A lysine on a helix of the preprotein translocase subunit SecB from Bacteroidales marked the site studied here, alongside hydrophobic residues and a strand bearing both positive and negative charges. The binder was a nanobody, mutated one step at a time, with each variant compared against the best design so far, called the reference. All structures and outcomes were computed, and none was measured experimentally.

Target sequence: MEITLEKTIADKLDLRRVTNSSKKTLRKFNLRYEIRTIEGEPQRFVIYFKMDVYNTAAFKLKIEYAAIFKTSEDINMDFLTSHFTKINAPAIAYPYLRSYVSFICLNSGLEPAILPTINFIEFSKENFSEENN

Starting nanobody: QVQLVETGGGLVQPGGSLRLSCTASGFTGNILFMTWYRQAPGKQRELVAVIFSLDGNTNYTDSVRGRFTISRDNTKNMVYLQMNSLKPEDTAVYYCNVNSANSWGQGTQVTVSS

A model of the two together, with the target as the first chain:
């Protein structure tokens, strides 16, 4: 079974500046993802990211980001719960999301958000950090 | 340590129904999906149903599609399997899992017999 990243889509993007009402700067990063299929397309699946990036002194960013993968074989339920979808696909797609977020921040007059690298093996086993100071 | 506890199994006649429940405790990671497996005597454990945690999308093996429904309590680490129109072929020990982890509960026995 081979997988290839075919396309990325920023499905939802909400970036808001935050008025400086907080006396304490707090940075929050929350990432979740889901594995989806497309009806009638037995050789494609989607890694759908939901990400929140929050800097209490500057901005809130919410993004829903779809990464569409093509497979060399038809997808079944065993594949959808495999390491290909749990680990490999999100690891391939996440750098694109990370770069997109940094680009959006830069072009919105904000410092580029430098998001962490993620080990998706560990991400699937343990709660990823929800808060970075 | 993840602890998985399956309940709700029992003896039922063909055409009957059962509702299985599973509690996952001790899991602190990001839950991507929860699953039900079953293992009939002398057979390998097989994946029966999956529910994905973000949007609640579901999938089923062909032999149970339309008869079984996987569901989840959004506020808890609990997953359910509603089993309708049960057949003798559904006789197995049923197991839940989180993220396809290599940690298993004791399972719950389902026996479909007249």
């Amino acid at each position: 079974m081979e997988i290839t990243l075919e396309k990325t889509i920023a499905d939802k993007l909400d970036l808001r500046r935050v008025t400086n009402s907080s006396k304490k700067t707090l940075r929050k990063f929350n990432l979740r993802y889901e594995i989806r299929t497309i009806e009638g397309e037995p050789q494609r699946f989607v890694i759908y990211f939901k990400m929140d990036v929050y800097n209490t002194a500057a901005f809130k960013l919410k993004i829903e980001y779809a990464a569409i993968f093509k497979t060399s074989e038809d997808i079944n339920m065993d594949f959808l719960t495999s390491h290909f979808t749990k680990i490999n696909a999100p690891a391939i797609a996440y750098p694109y999301l990370r770069s997109y977020v940094s680009f959006i921040c830069l072009n919105s007059g904000l410092e580029p958000a430098i998001l962490p690298t993620i080990n998706f093996i560990e991400f699937s086993k343990e709660n990823f950090s929800e808060e970075n100071n | 340590q993840v602890q998985l506890v399956e309940t709700g199994g029992g003896l039922v006649q063909p055409g009957g129904s059962l509702r299985l429940s599973c509690t996952a405790s001790g899991f602190t990671g990001n839950i991507l999906f929860m699953t039900w497996y079953r293992q009939a005597p002398g057979k390998q454990r097989e994946l029966v149903a999956v529910i994905f945690s973000l949007d609640g999308n579901t999938n089923y093996t062909d032999s149970v599609r339309g008869r079984f429904t996987i569901s989840r309590d959004n506020t808890k680490n609990m997953v359910y399997l509603q089993m309708n129109s049960l057949k003798p072929e559904d006789t197995a020990v049923y197991y839940c899992n989180v993220n396809s982890a290599n940690s298993w509960g004791q399972g719950t026995q389902v026996t479909v017999s007249s």

Numbering runs sequentially along each chain and follows no antibody scheme. All mutations were in the binder.

## Step 1: L54N

L54N, in CDR2, was predicted to impair binding severely. Leu54 had lain against the target's Arg32, Tyr33, Glu34 and Lys50. With asparagine, the nanobody could not be placed reliably, so no new contacts were available to explain the result.

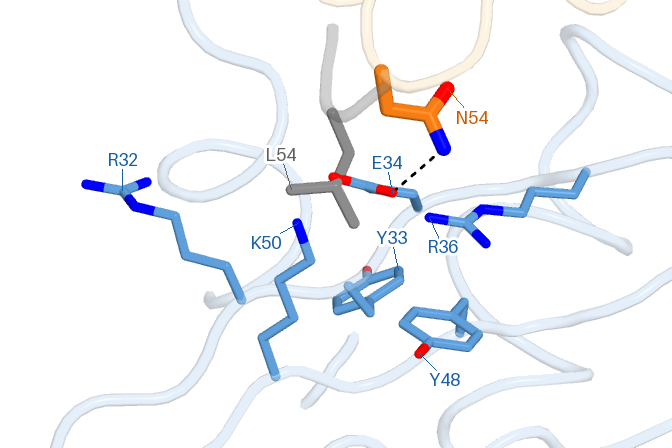
L54N near target Arg32, Tyr33, Glu34 and Lys50, with the old side chain gray, the new one orange and target residues blue. Throughout, dashed lines are the polar contacts of just the one model drawn; the description keeps to bonds found in a majority of the models.

## Step 2: N99G

The CDR3 mutation N99G underperformed by a wide margin in silico. Asn99 had hydrogen-bonded through its backbone to target Lys86 and through its side chain to the backbone of target Ser124. The variant had no dependable pose. Glycine removes the amide and loosens the main chain, which may have undone both links.

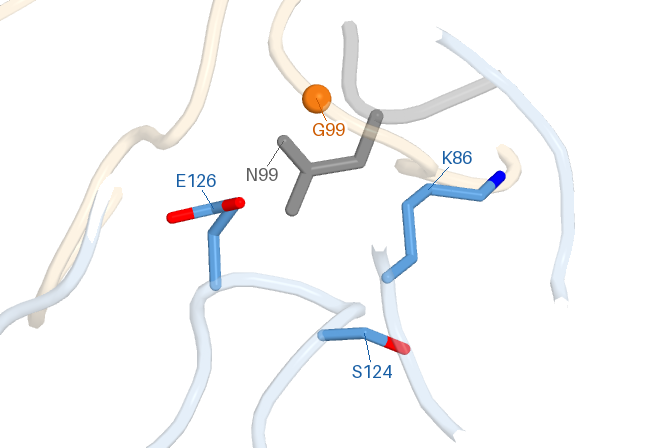
N99G with target Lys86, Ser124 and Glu126.

## Step 3: F27V

F27V, in CDR1, was predicted to improve binding and became the reference. Phe27 had only grazed target Ser124, and Val27 made no persistent target contact. Elsewhere, binder Asn59 gained packing against target Leu80. The benefit was probably indirect, perhaps because a smaller side chain let CDR1 settle differently.

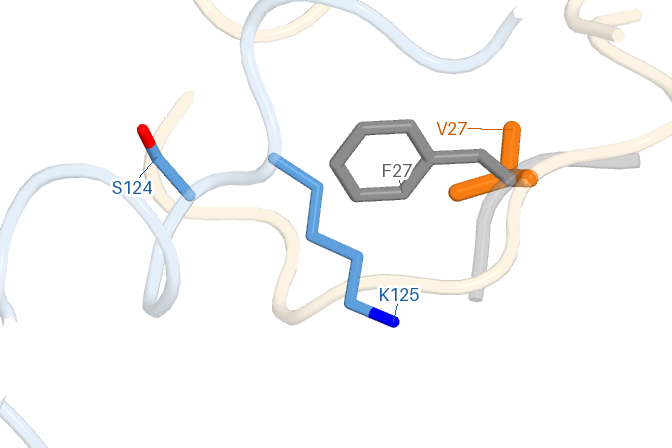
F27V beside target Ser124 and Lys125.

## Step 4: N30M

With N30M in CDR1, the design fell far below the reference in silico. Asn30 had rested on target Phe123 and formed two hydrogen bonds with its backbone. Met30 packed against the target's Arg32, Tyr33 and Phe123 but kept neither bond. Binder Phe33 also lost target Lys86, Leu54 lost its backbone bond to target Glu34, and Asn59 lost target Leu80. In this background, the new packing apparently came at the expense of the wider fit.

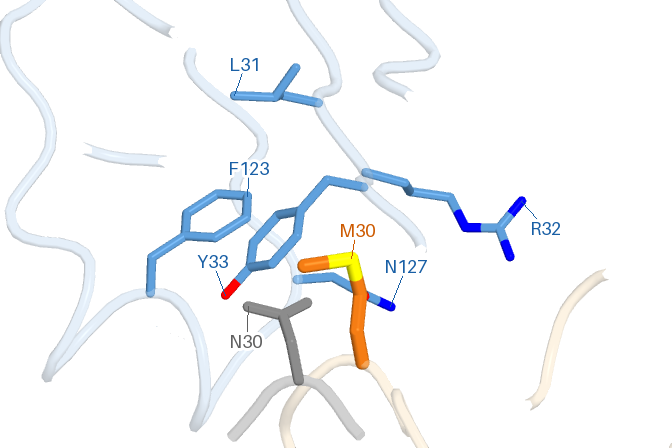
N30M among target Arg32, Tyr33, Phe123 and Asn127.

## Step 5: F52K

The CDR2 mutation F52K was predicted to impair binding greatly. Phe52 had covered the target's Glu34, Ile35 and Leu80, and the lysine variant yielded no trustworthy complex. Although Glu34 offered an opposite charge, a flexible cation was probably a poor substitute for a ring against two hydrophobic side chains.

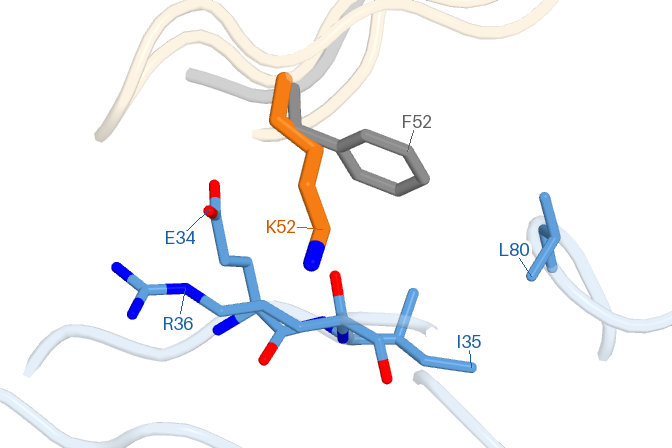
F52K, laid onto the earlier design's pose, with target Glu34, Ile35, Arg36 and Leu80.

## Step 6: F33I

F33I, in CDR1, underperformed badly in silico. Phe33 had packed against the target's Thr81 and Lys86, whereas the isoleucine variant found no well-defined position. Isoleucine is also hydrophobic, so the ring's reach or flat shape seemed to matter.

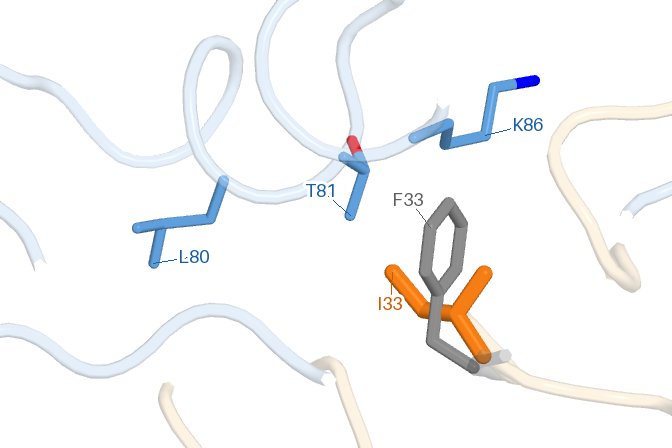
F33I, laid onto the earlier design's pose, near target Leu80, Thr81 and Lys86.

## Step 7: G29D

For G29D in CDR1, the prediction was a large impairment of binding. Gly29 had made no lasting target contact. Asp29 brought a negative charge close to target Glu126, and binder Asn59 lost its packing on target Leu80. Repulsion was a plausible cause, as was the loss of glycine's backbone freedom.

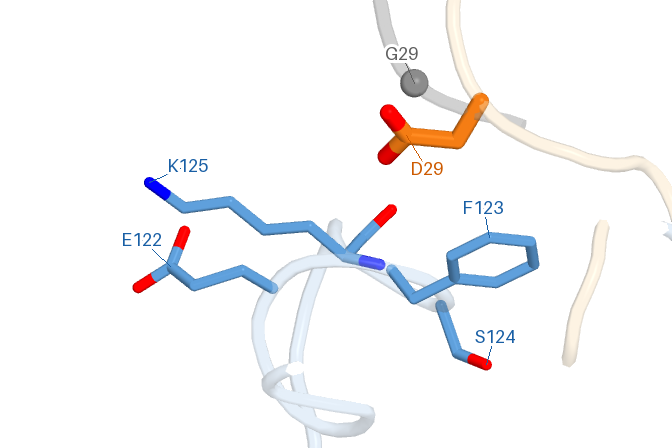
G29D alongside target Glu122, Phe123, Ser124 and Lys125.

## Step 8: L54G

The CDR2 mutation L54G outperformed the reference in silico and was carried forward with F27V. Leu54 had packed against four target residues and made a backbone hydrogen bond to Glu34, while Gly54 merely brushed the target's Glu34 and Arg36.

Other contacts rearranged. Binder Leu32 and Phe33 both gained packing on target Ile35, and Asn30 stopped resting on target Phe123 and gained a hydrogen bond to the backbone of target Tyr33. Binder Asp55 lost a backbone bond to target Glu34 but also escaped its like charge. Removing the side chain may have let the nanobody seat better over Ile35, which the bulkier asparagine of step 1 might not have allowed.

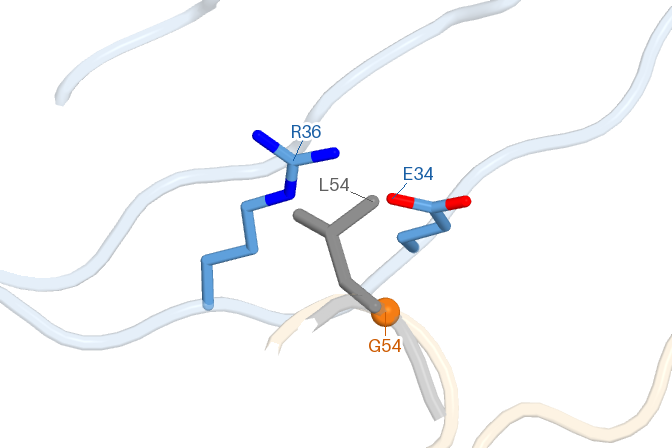
L54G with target Glu34 and Arg36, the old binder laid onto the new pose.

## Step 9: F33L

F33L was predicted to impair binding substantially. In the reference, Phe33 of CDR1 spanned the target's Ile35, Thr81 and Lys86, but Leu33 reached only Thr81. Together with step 6, this suggested that the aromatic ring bridged the strand and helices in a way that smaller aliphatic side chains could not.

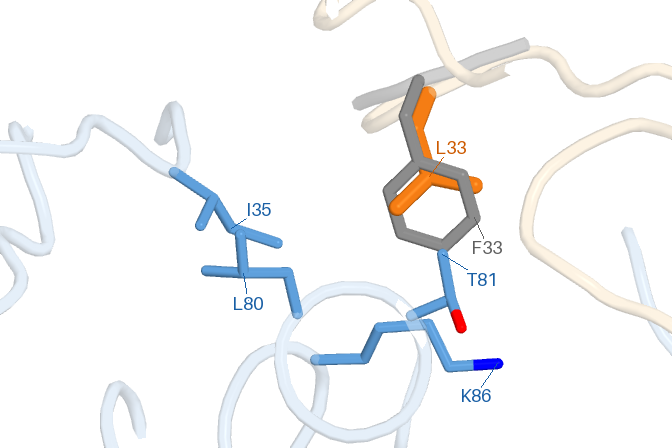
F33L facing target Ile35, Leu80, Thr81 and Lys86.

## Step 10: S100M

Introducing S100M into CDR3 caused a steep drop in performance in silico. Ser100 had hydrogen-bonded to the backbone of target Thr81, and no credible pose emerged with methionine. The longer side chain lacks the hydroxyl and may also have crowded the helix.

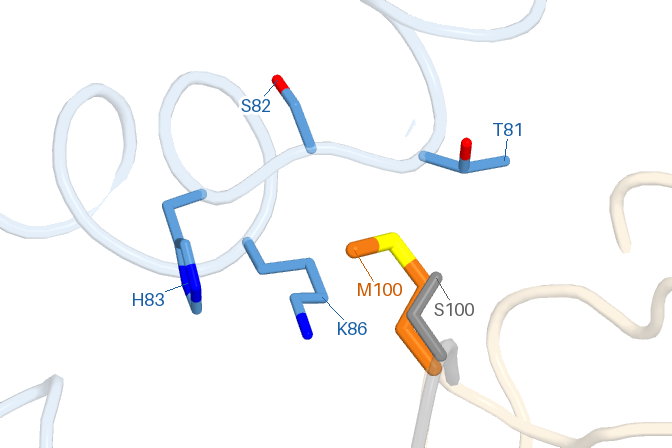
S100M, laid onto the earlier design's pose, by target Thr81, Ser82, His83 and Lys86.

## Step 11: N30E

N30E left predicted binding essentially unchanged and was not retained. Asn30 of CDR1 had packed on target Arg32, bonded to the backbone of target Tyr33 and made a backbone bond to target Asn127. Glu30 kept only the packing and formed no salt bridge with the arginine. Those two hydrogen bonds therefore appeared dispensable in this background.

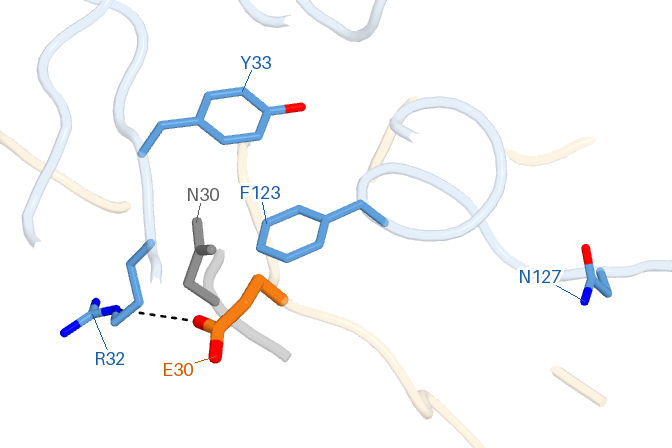
N30E with target Arg32, Tyr33, Phe123 and Asn127.

## Step 12: G54E

G54E, in CDR2, strongly underperformed in silico. Where Gly54 had scarcely met the target, Glu54 formed a salt bridge with target Arg36 but also pressed against the like-charged target Glu34. Binder Asn57 lost its hydrogen bond to target Thr37. The salt bridge apparently could not offset the repulsion and restored bulk.

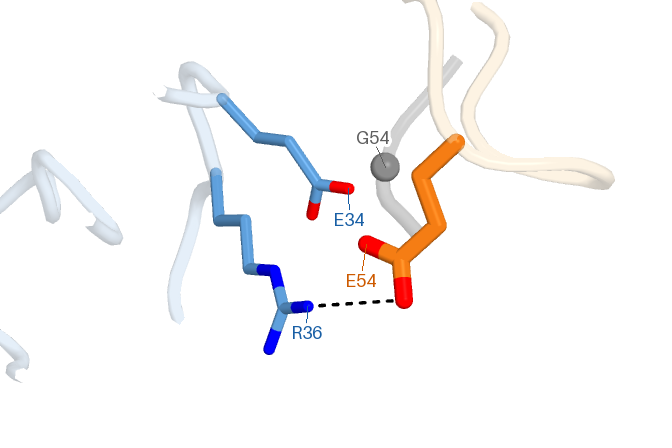
G54E next to target Glu34 and Arg36.

## Step 13: L32S

The CDR1 mutation L32S was predicted to impair binding markedly. Leu32 had nestled among the target's Tyr33, Ile35 and Lys86, and with serine the placement of the nanobody became uncertain. A short polar side chain probably left this largely nonpolar space unfilled.

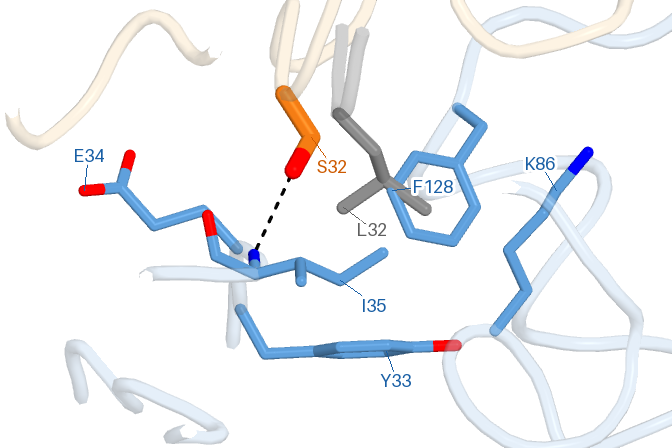
L32S amid target Tyr33, Glu34, Ile35, Lys86 and Phe128.

## Step 14: N30M

N30M, now made in the reference carrying Gly54, was predicted to improve binding and was kept. Met30 gave up the hydrogen bond from Asn30 to the backbone of target Tyr33, but retained the backbone bond to target Asn127. It also extended the packing from target Arg32 to Tyr33 and Phe123.

Only L54G distinguished this background from that of step 4, where the same mutation had fared far worse. Asn30 no longer held the backbone of Phe123, and no contacts were lost elsewhere this time. The rearranged interface seemingly let methionine add nonpolar contact at little cost.

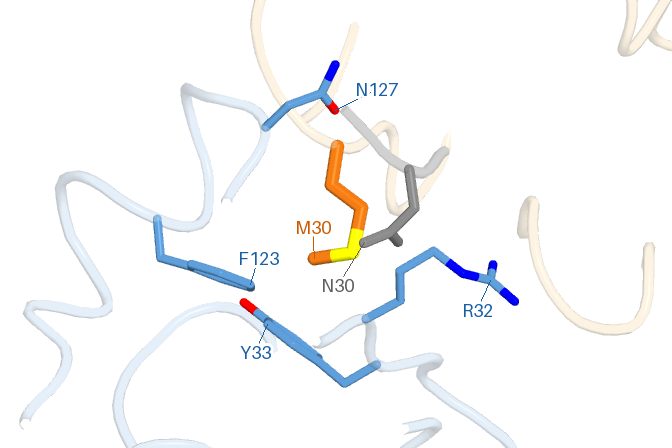
N30M in the Gly54 background, with target Arg32, Tyr33, Phe123 and Asn127.

## Step 15: S103Y

With S103Y in CDR3, the design performed about as well as the reference in silico, and the mutation was dropped. Neither serine nor tyrosine engaged the target consistently. Binder Met30 lost its backbone bond to target Asn127 and Leu47 lost its packing on target Asp78, without evident penalty.

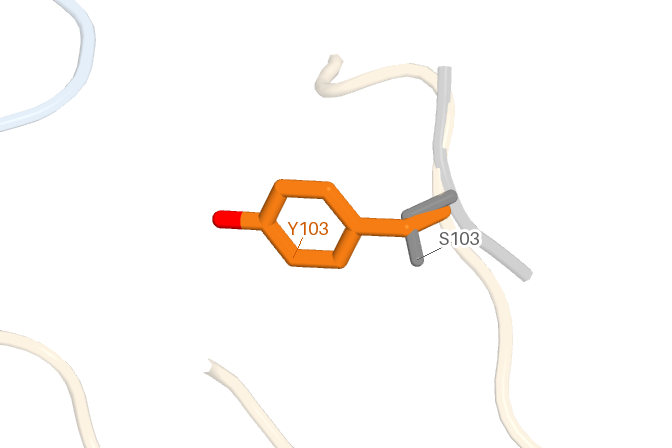
S103Y, with no target residue close enough to be drawn.

## Final design

The best design came from step 14 and combined F27V, L54G and N30M. It far outperformed the starting nanobody in silico, and its interface was modelled with confidence.

Final nanobody: QVQLVETGGGLVQPGGSLRLSCTASGVTGMILFMTWYRQAPGKQRELVAVIFSGDGNTNYTDSVRGRFTISRDNTKNMVYLQMNSLKPEDTAVYYCNVNSANSWGQGTQVTVSS

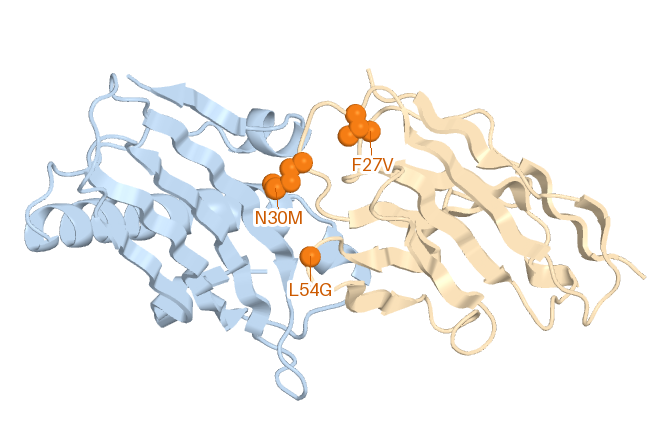
The final complex, with the target pale blue, the binder pale orange and side chains that differ from the start as orange spheres.

## Preferences of the target

The predictions favored a hydrophobic core of binder Leu32, Phe33 and Phe52 over the target's Tyr33, Ile35, Leu80, Thr81 and Lys86. Position 32 preferred a sizeable nonpolar side chain, and positions 33 and 52 preferred their aromatic rings to the replacements tried. In CDR3, the compact polar Asn99 and Ser100 were favored, bonding to the target backbone at Ser124 and Thr81, respectively. Binder Leu47, Val50 and Asn59 also covered target Met77, but were not varied.

Around this core, the predictions favored valine over phenylalanine at binder position 27 and glycine at 54. Methionine at 30, against the target's Arg32, Tyr33 and Phe123, was favored only with Gly54 in place. They disfavored shrinking the core residues or adding charge to them, removing the CDR3 hydrogen-bonding groups, and placing acids at binder positions 29 or 54, near the target's Glu126 and Glu34.